A nanobody against a Dinghuibacter response regulator receiver domain

The surface we are covering is made of two helical stretches, a short strand and a few loop residues, with hydrophobic side chains lying among charged ones. It belongs to a response regulator receiver domain-containing protein from Dinghuibacter.

Here is the target sequence: MSSKCAVVLIDDNEVDLFLHEQLLLRAGSFGPVWSFTNPRRALDHLASLPYIDPTERYPIVLLLDIKMPDMDGFSFLDRLDALPASLRRRCHVVLLSATLQIGDTIRAEAHPSVEAFVTKPLTITKLAEIATLVA

And here is the starting nanobody: EVQLVESGGGLVQPGGSLRLSCAASGFASSNYQAAWFRQAPGKEREFVAESRSDGSTSYGASVVGRFTMSRDDSKNTVYLQMNSLRAEDTAVYYCAALVETPGGITRLYWGQGTLVTVSS

Predicted complex (target, then binder):
Amino acid sequence: MSSKCAVVLIDDNEVDLFLHEQLLLRAGSFGPVWSFTNPRRALDHLASLPYIDPTERYPIVLLLDIKMPDMDGFSFLDRLDALPASLRRRCHVVLLSATLQIGDTIRAEAHPSVEAFVTKPLTITKLAEIATLVA
Amino acid sequence: EVQLVESGGGLVQPGGSLRLSCAASGFASSNYQAAWFRQAPGKEREFVAESRSDGSTSYGASVVGRFTMSRDDSKNTVYLQMNSLRAEDTAVYYCAALVETPGGITRLYWGQGTLVTVSS
């Protein structure tokens, strides 16, 4: 039986966050799902994982919105890069945006955890393809 | 499989011109974005030009006014017209494309590069 990955949703838009969380639960392809409107709280959660689940080695898919007030997706990625390497290597970032611009994707690619980009909204087909990134 | 192939590089004298091409294949293209980057020996990769999804273009400060990016969607080809070339434009030039897969994931692809040498 293959292990399922954890998912962290980070999006200040509460409606998008709710709809995407429900879609993930319906898809059934993922393990735990954590949702955050506040990217700082998402970082706190990630940093806590070695202490809460010290033996767990599940991959963690981060579904990260680029445009957020206060701390945008790029600032989040800078903070993620500062986490311990053992945790960072578990993280697989998929960036979400209502529109994707090539300049943003090239900027994001400089961060080693970034693996893919997706236009909103998420769909079952997109989630199936995202799941293949960590398999 | 998506592939990007740059061509048109070569040796040119200062003040000369070259036109680079980037031929894209392996996808049904009506809605991709493209960019040009360059890398001189011993330097970091440098932004040259981009074409955004709304059709607008932007250029790096070192090339603005001298380089023009264009595209021919019927051929899936992106161009970089380089005028008033200088020795400091010597670099390997790379194209990049942002392409959506049929599954709805968007990926960034890079070409192999084409060498431009500006020297007397």
């Amino acid at each position: 039986m293959s292990s399922k990955c954890a998912v962290v949703l980070i999006d200040d838009n509460e409606v998008d966050l709710f709809l995407h969380e429900q879609l993930l639960l319906r898809a059934g392809s993922f393990g735990p799902v954590w949702s955050f409107t506040n990217p700082r709280r998402a970082l706190d959660h990630l940093a806590s994982l070695p202490y809460i689940d010290p033996t767990e080695r599940y991959p963690i898919v981060l579904l990260l919105d680029i445009k957020m007030p206060d701390m945008d997706g790029f600032s989040f990625l800078d903070r993620l890069d500062a986490l311990p390497a053992s945790l960072r290597r578990r993280c697989h970032v998929v960036l979400l945006s209502a529109t994707l611009q090539i300049g943003d994707t090239i900027r994001a690619e400089a961060h080693p955890s970034v693996e893919a980009f997706v236009t909103k909204p998420l769909t079952i087909t997109k989630l199936a393809e995202i799941a293949t990134l960590v398999a | 499989e998506v592939q990007l192939v740059e061509s048109g590089g070569g040796l040119v004298q200062p003040g000369g011109s070259l036109r680079l091409s980037c031929a894209a294949s392996g996808f049904a293209s009506s809605n991709y974005q493209a960019a040009w980057f360059r890398q001189a020996p011993g330097k970091e990769r440098e932004f040259v030009a981009e074409s955004r999804s709304d059709g607008s273009t932007s250029y790096g400060a070192s090339v603005v006014g001298r380089f023009t990016m264009s595209r021919d969607d019927s051929k899936n080809t992106v161009y970089l017209q380089m005028n008033s070339l200088r020795a400091e434009d010597t670099a390997v030039y790379y194209c990049a494309a942002l392409v959506e897969t049929p599954g709805g994931i968007t990926r960034l692809y890079w070409g192999q590069g084409t060498l431009v040498t500006v020297s007397s």

Every structure and every verdict on binding is a prediction from a modeled interface, not a measurement. Residues are numbered sequentially along each chain, without an antibody scheme.

At the outset, the binder's CDR1, CDR2 and CDR3 converge on target I102, while framework residues F37 and W110 rest on target I106. CDR3 also reaches the target's strand at F117 and its helix at E129 and I130. This design is our first lead.

Round 1. We begin with A34→R + A35→I in CDR1, where A34 grazes target I102 and A35 rests against it. Binding drops sharply, per the model, and we keep the starting design. The variant cannot be placed reliably on the target. Larger side chains may crowd this spot, but we cannot say which change is responsible.

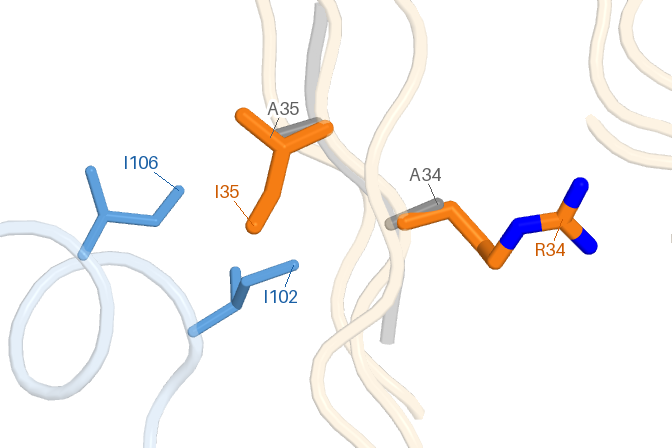
A34→R + A35→I overlaid on the earlier design's pose near target I102 and I106, with old side chains gray, new ones orange and target residues blue. Dashes in these pictures mark polar contacts in a single prediction; the text counts only contacts that most of the models share.

Round 2. Binder I105, in CDR3, lies against target E129 and I130. With I105→V, the predicted association seems to hold, and the current lead stays. Valine keeps target E129 and trades I130 for V118, apparently an even exchange.

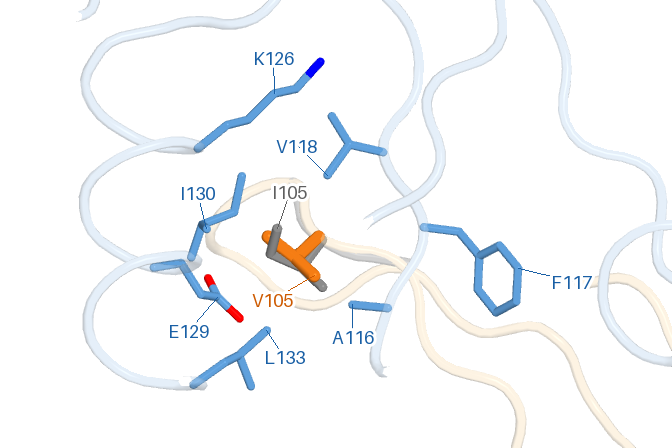
I105→V among target V118, E129 and I130.

Round 3. Next is R107→E, reversing the charge of a CDR3 residue that just brushes target L133. The computed verdict is inconsequential, so arginine stays. The glutamate finds no lasting partner. Elsewhere, binder E100 gains a hydrogen bond to target T119 while binder W110 loses one to target E109, among shifts that may cancel.

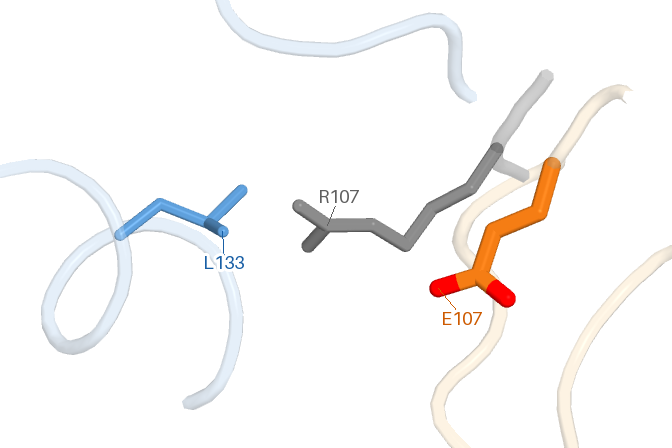
R107→E beside target L133.

Round 4. We try L108→Y, where the CDR3 leucine nestles against target I102, I106 and E109. Modeled binding falls steeply, and we keep leucine. No dependable pose emerges, so it is only an inference that the ring is too bulky for this helix face.

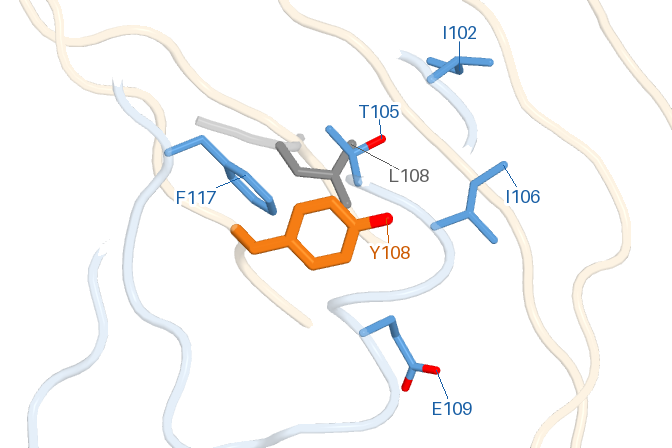
L108→Y with target I102, T105, I106 and E109.

Round 5. In CDR3, T101 skims target E129, and G103 skims target T125, K126 and E129. With T101→S + G103→R, the predicted association seems to improve, and this becomes the current lead. Serine makes no steady contact, while arginine lies along target E129 and forms a salt bridge with it. Charge pairing is a plausible reason, though the two changes are not separated.

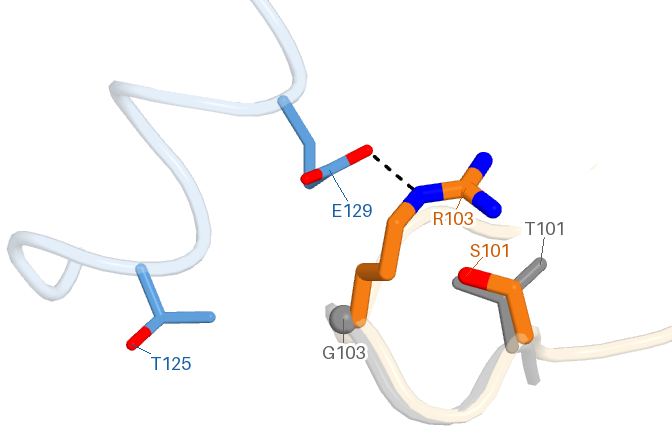
T101→S + G103→R near target T125 and E129.

Round 6. Now L98→V shortens a CDR3 residue seated on target I102 and T105. The computed verdict is detrimental, and leucine stays. Valine still touches both and adds target L100, so the contacts alone don't explain the loss. Perhaps it fills the space less snugly.

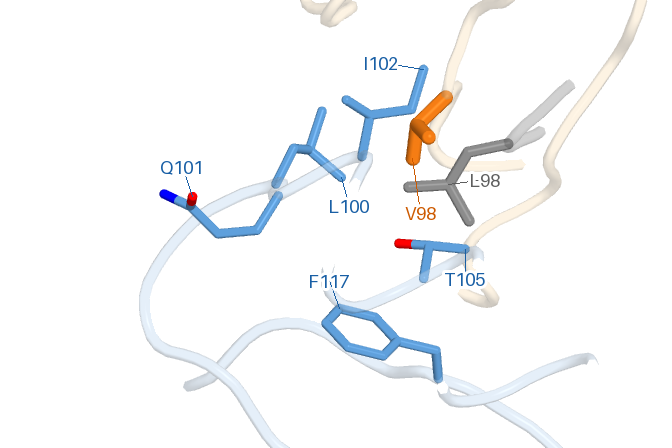
L98→V facing target L100, I102 and T105.

Round 7. We try Q33→L in CDR1, where glutamine touches target I102 and hydrogen-bonds to the backbone of target L100 and I102. Binding drops heavily, per the model, and the change is discarded. Leucine still touches target I102, but its side chain cannot make hydrogen bonds. That probably leaves the target's backbone groups without a partner.

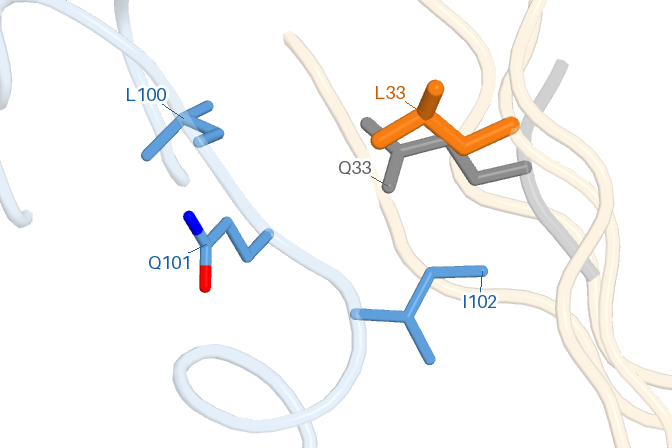
Q33→L beside target L100, Q101 and I102.

Round 8. Binder L98 covers target I102 and T105, and binder L108 covers target I102, I106 and E109. With L98→S + L108→S, the predicted association seems to deteriorate badly, so both leucines stay. S98 keeps the same neighbors, while S108 swaps its packing for hydrogen bonds to target E129. Small polar groups likely cannot replace the buried hydrophobic surface.

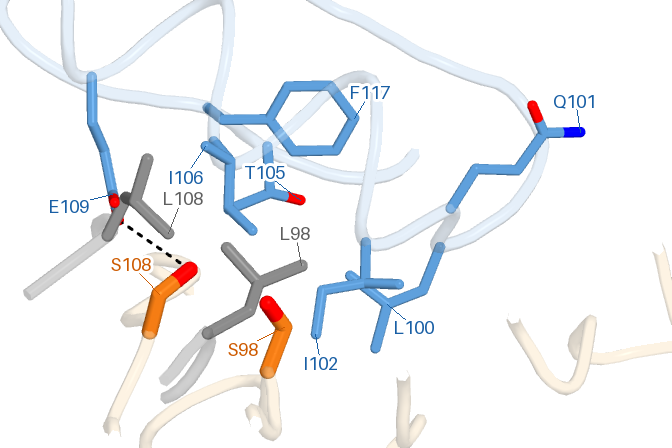
L98→S + L108→S along target I102, T105, I106 and E109.

Round 9. Consider L98→K + R107→G, where the leucine sits on target I102 and T105 and the arginine lightly meets target E115, F117 and L133. The computed verdict is strongly detrimental, and the current lead stands. There is no trustworthy pose to inspect. A charge buried against target I102 could be costly, as could a loop loosened by glycine.

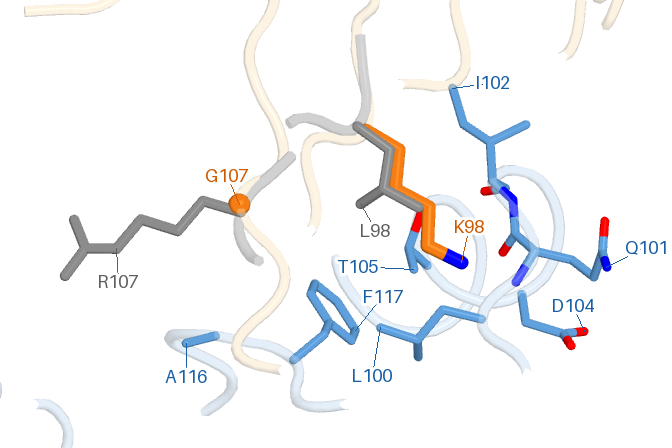
L98→K + R107→G overlaid on the earlier design's pose near target I102, T105 and F117.

Round 10. We try N31→I, at a CDR1 position with no stable contact to the target. Binding rises, per the model, and we have a new lead. Isoleucine makes no stable contact either, so the effect looks indirect. Binder Y32 now meets target L100, binder L108 adds target T105, and binder S101 hydrogen-bonds to target E129, while binder R103 loses its salt bridge.

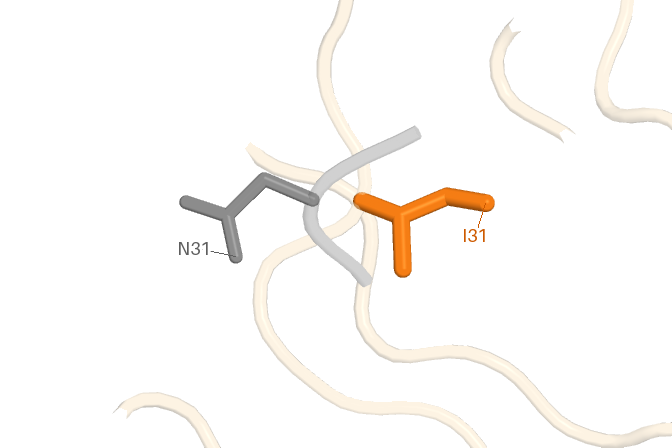
N31→I, with no target residue close enough to draw.

Round 11. Binder G104 grazes target F117, V118, K126 and E129, and its neighbor I105 rests on target E129 and I130. With G104→A + I105→V, the predicted association seems to deteriorate, and neither is kept. Alanine presses on target K126, valine shifts to target V118 as before, and binder L108 loses target T105. Valine alone is neutral in round 2, so suspicion falls on alanine or the combination, though the background has changed.

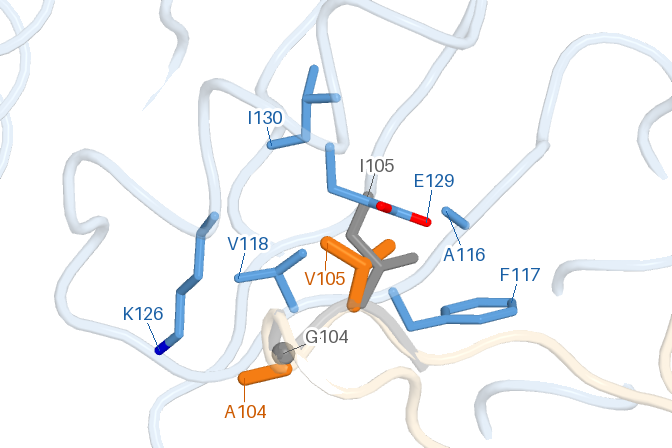
G104→A + I105→V among target V118, K126, E129 and I130.

Round 12. Next comes Y32→H + I105→L, where the CDR1 tyrosine leans on target L100 and the isoleucine on target E129 and I130. The computed verdict is inconsequential, and the current lead stays. Leucine adds target A116 and L133, plus a hydrogen bond from its backbone to target E129. Histidine hardly reaches target L100, however, and binder A35 loses target I102, so gains and losses may balance.

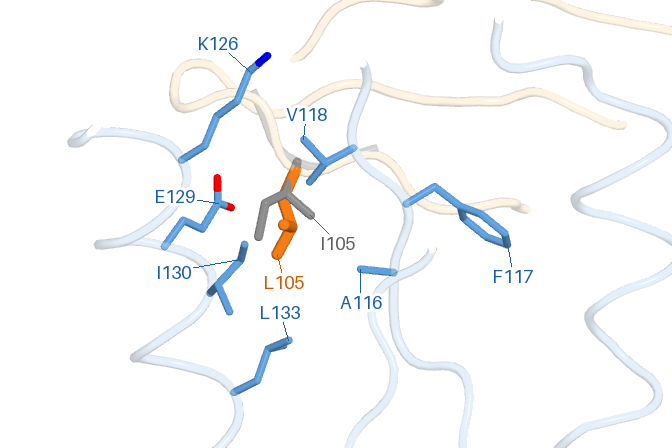
I105→L among target A116, E129, I130 and L133.

Round 13. We try R103→G + I105→V, where both old residues touch target E129 and the isoleucine also touches target I130. Modeled binding holds steady, and the lead is unchanged. Valine again meets target V118 and E129. That glutamate also takes a hydrogen bond from the glycine backbone and a salt bridge from binder R107, which may make up for the missing arginine.

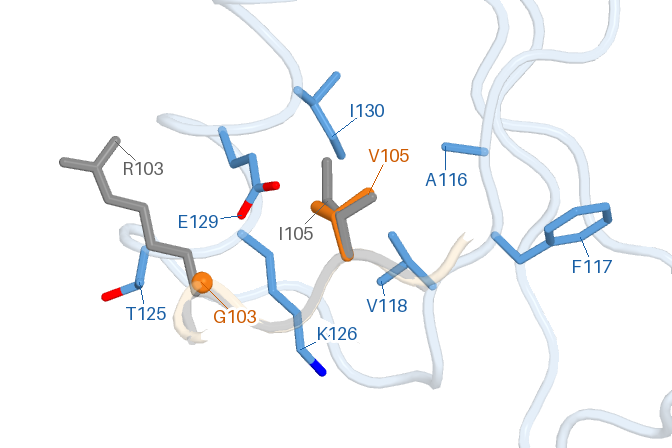
R103→G + I105→V near target V118, E129 and I130.

Round 14. In the current lead, binder Q33 hydrogen-bonds to the backbone of target L100 and I102. With Q33→Y, the predicted association seems to deteriorate severely, and glutamine stays. Tyrosine lies against target Q101 and I102 without those bonds, and binder W110 loses its hydrogen bond to target E109. As with leucine here, packing appears a poor substitute for the amide.

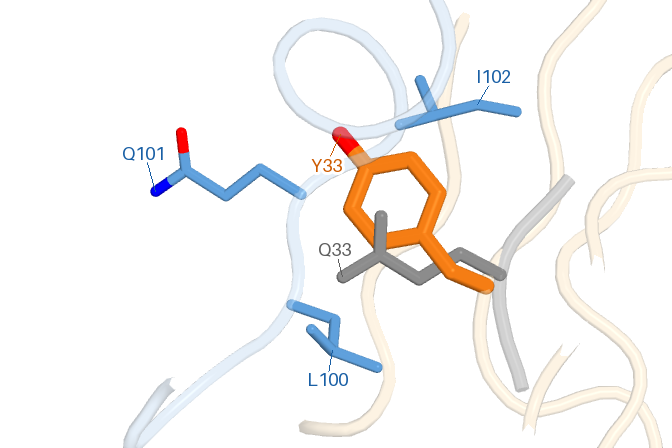
Q33→Y beside target L100, Q101 and I102.

Round 15. Now L108→Q replaces the leucine spanning target I102, T105, I106 and E109. The computed verdict is strongly detrimental, so we keep leucine. Glutamine hydrogen-bonds to target T105, E109 and the backbone of I106, and retains some packing, but it loses target I102. This site seems to value a well-fitted hydrophobic group over added hydrogen bonds.

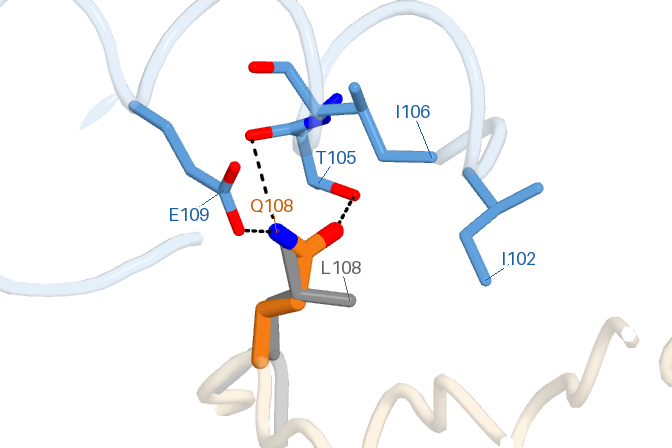
L108→Q against target I102, T105, I106 and E109.

Round 16. We try T106→L in CDR3, where threonine touches target L100 and F117 and pairs with F117 backbone to backbone. Binding rises, per the model, and this becomes the current lead. Leucine keeps all those contacts. Binder L98 gains target L100 as binder Y32 loses it, and binder I105 gains target K126. A larger nonpolar side chain probably suits the target's leucine and phenylalanine better.

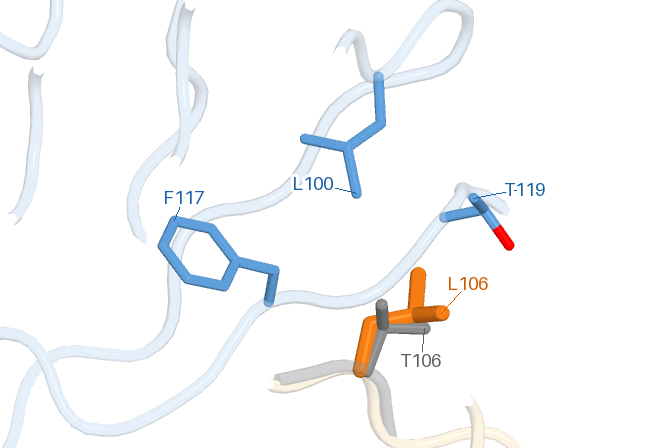
T106→L with target L100, F117 and T119.

The best design overall carries N31→I + T101→S + G103→R + T106→L. It is predicted to bind far better than the start, with a confidently modeled interface.

Here is its sequence: EVQLVESGGGLVQPGGSLRLSCAASGFASSIYQAAWFRQAPGKEREFVAESRSDGSTSYGASVVGRFTMSRDDSKNTVYLQMNSLRAEDTAVYYCAALVESPRGILRLYWGQGTLVTVSS

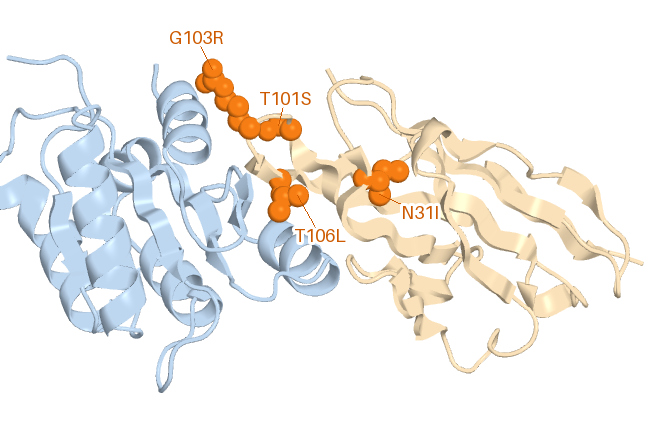
The whole final complex, with the target pale blue, the binder pale orange and side chains that differ from the start as orange spheres.

So what does this target want? The predictions favor close hydrophobic coverage of target I102, T105 and I106 by binder L98 and L108, with A35, F37 and W110 alongside. They favor glutamine at binder 33, bonding to the backbone of target L100 and I102. At binder 106 they prefer leucine to threonine, with the backbone still paired to target F117.

Around target E129 the predictions are more forgiving. The final binder engages it with S101, R103 and R107, yet neither arginine looks indispensable, and position 105 appears to accept other aliphatic side chains. Isoleucine at binder 31 is favored too, without a steady contact of its own.

On the binder, the predictions advise against giving up the amide at 33, shortening the leucine at 98, or putting an aromatic or polar residue at 108. Paired changes also suggest caution with bulk at 34 and 35, polarity or charge at 98, and replacing the glycine at 104.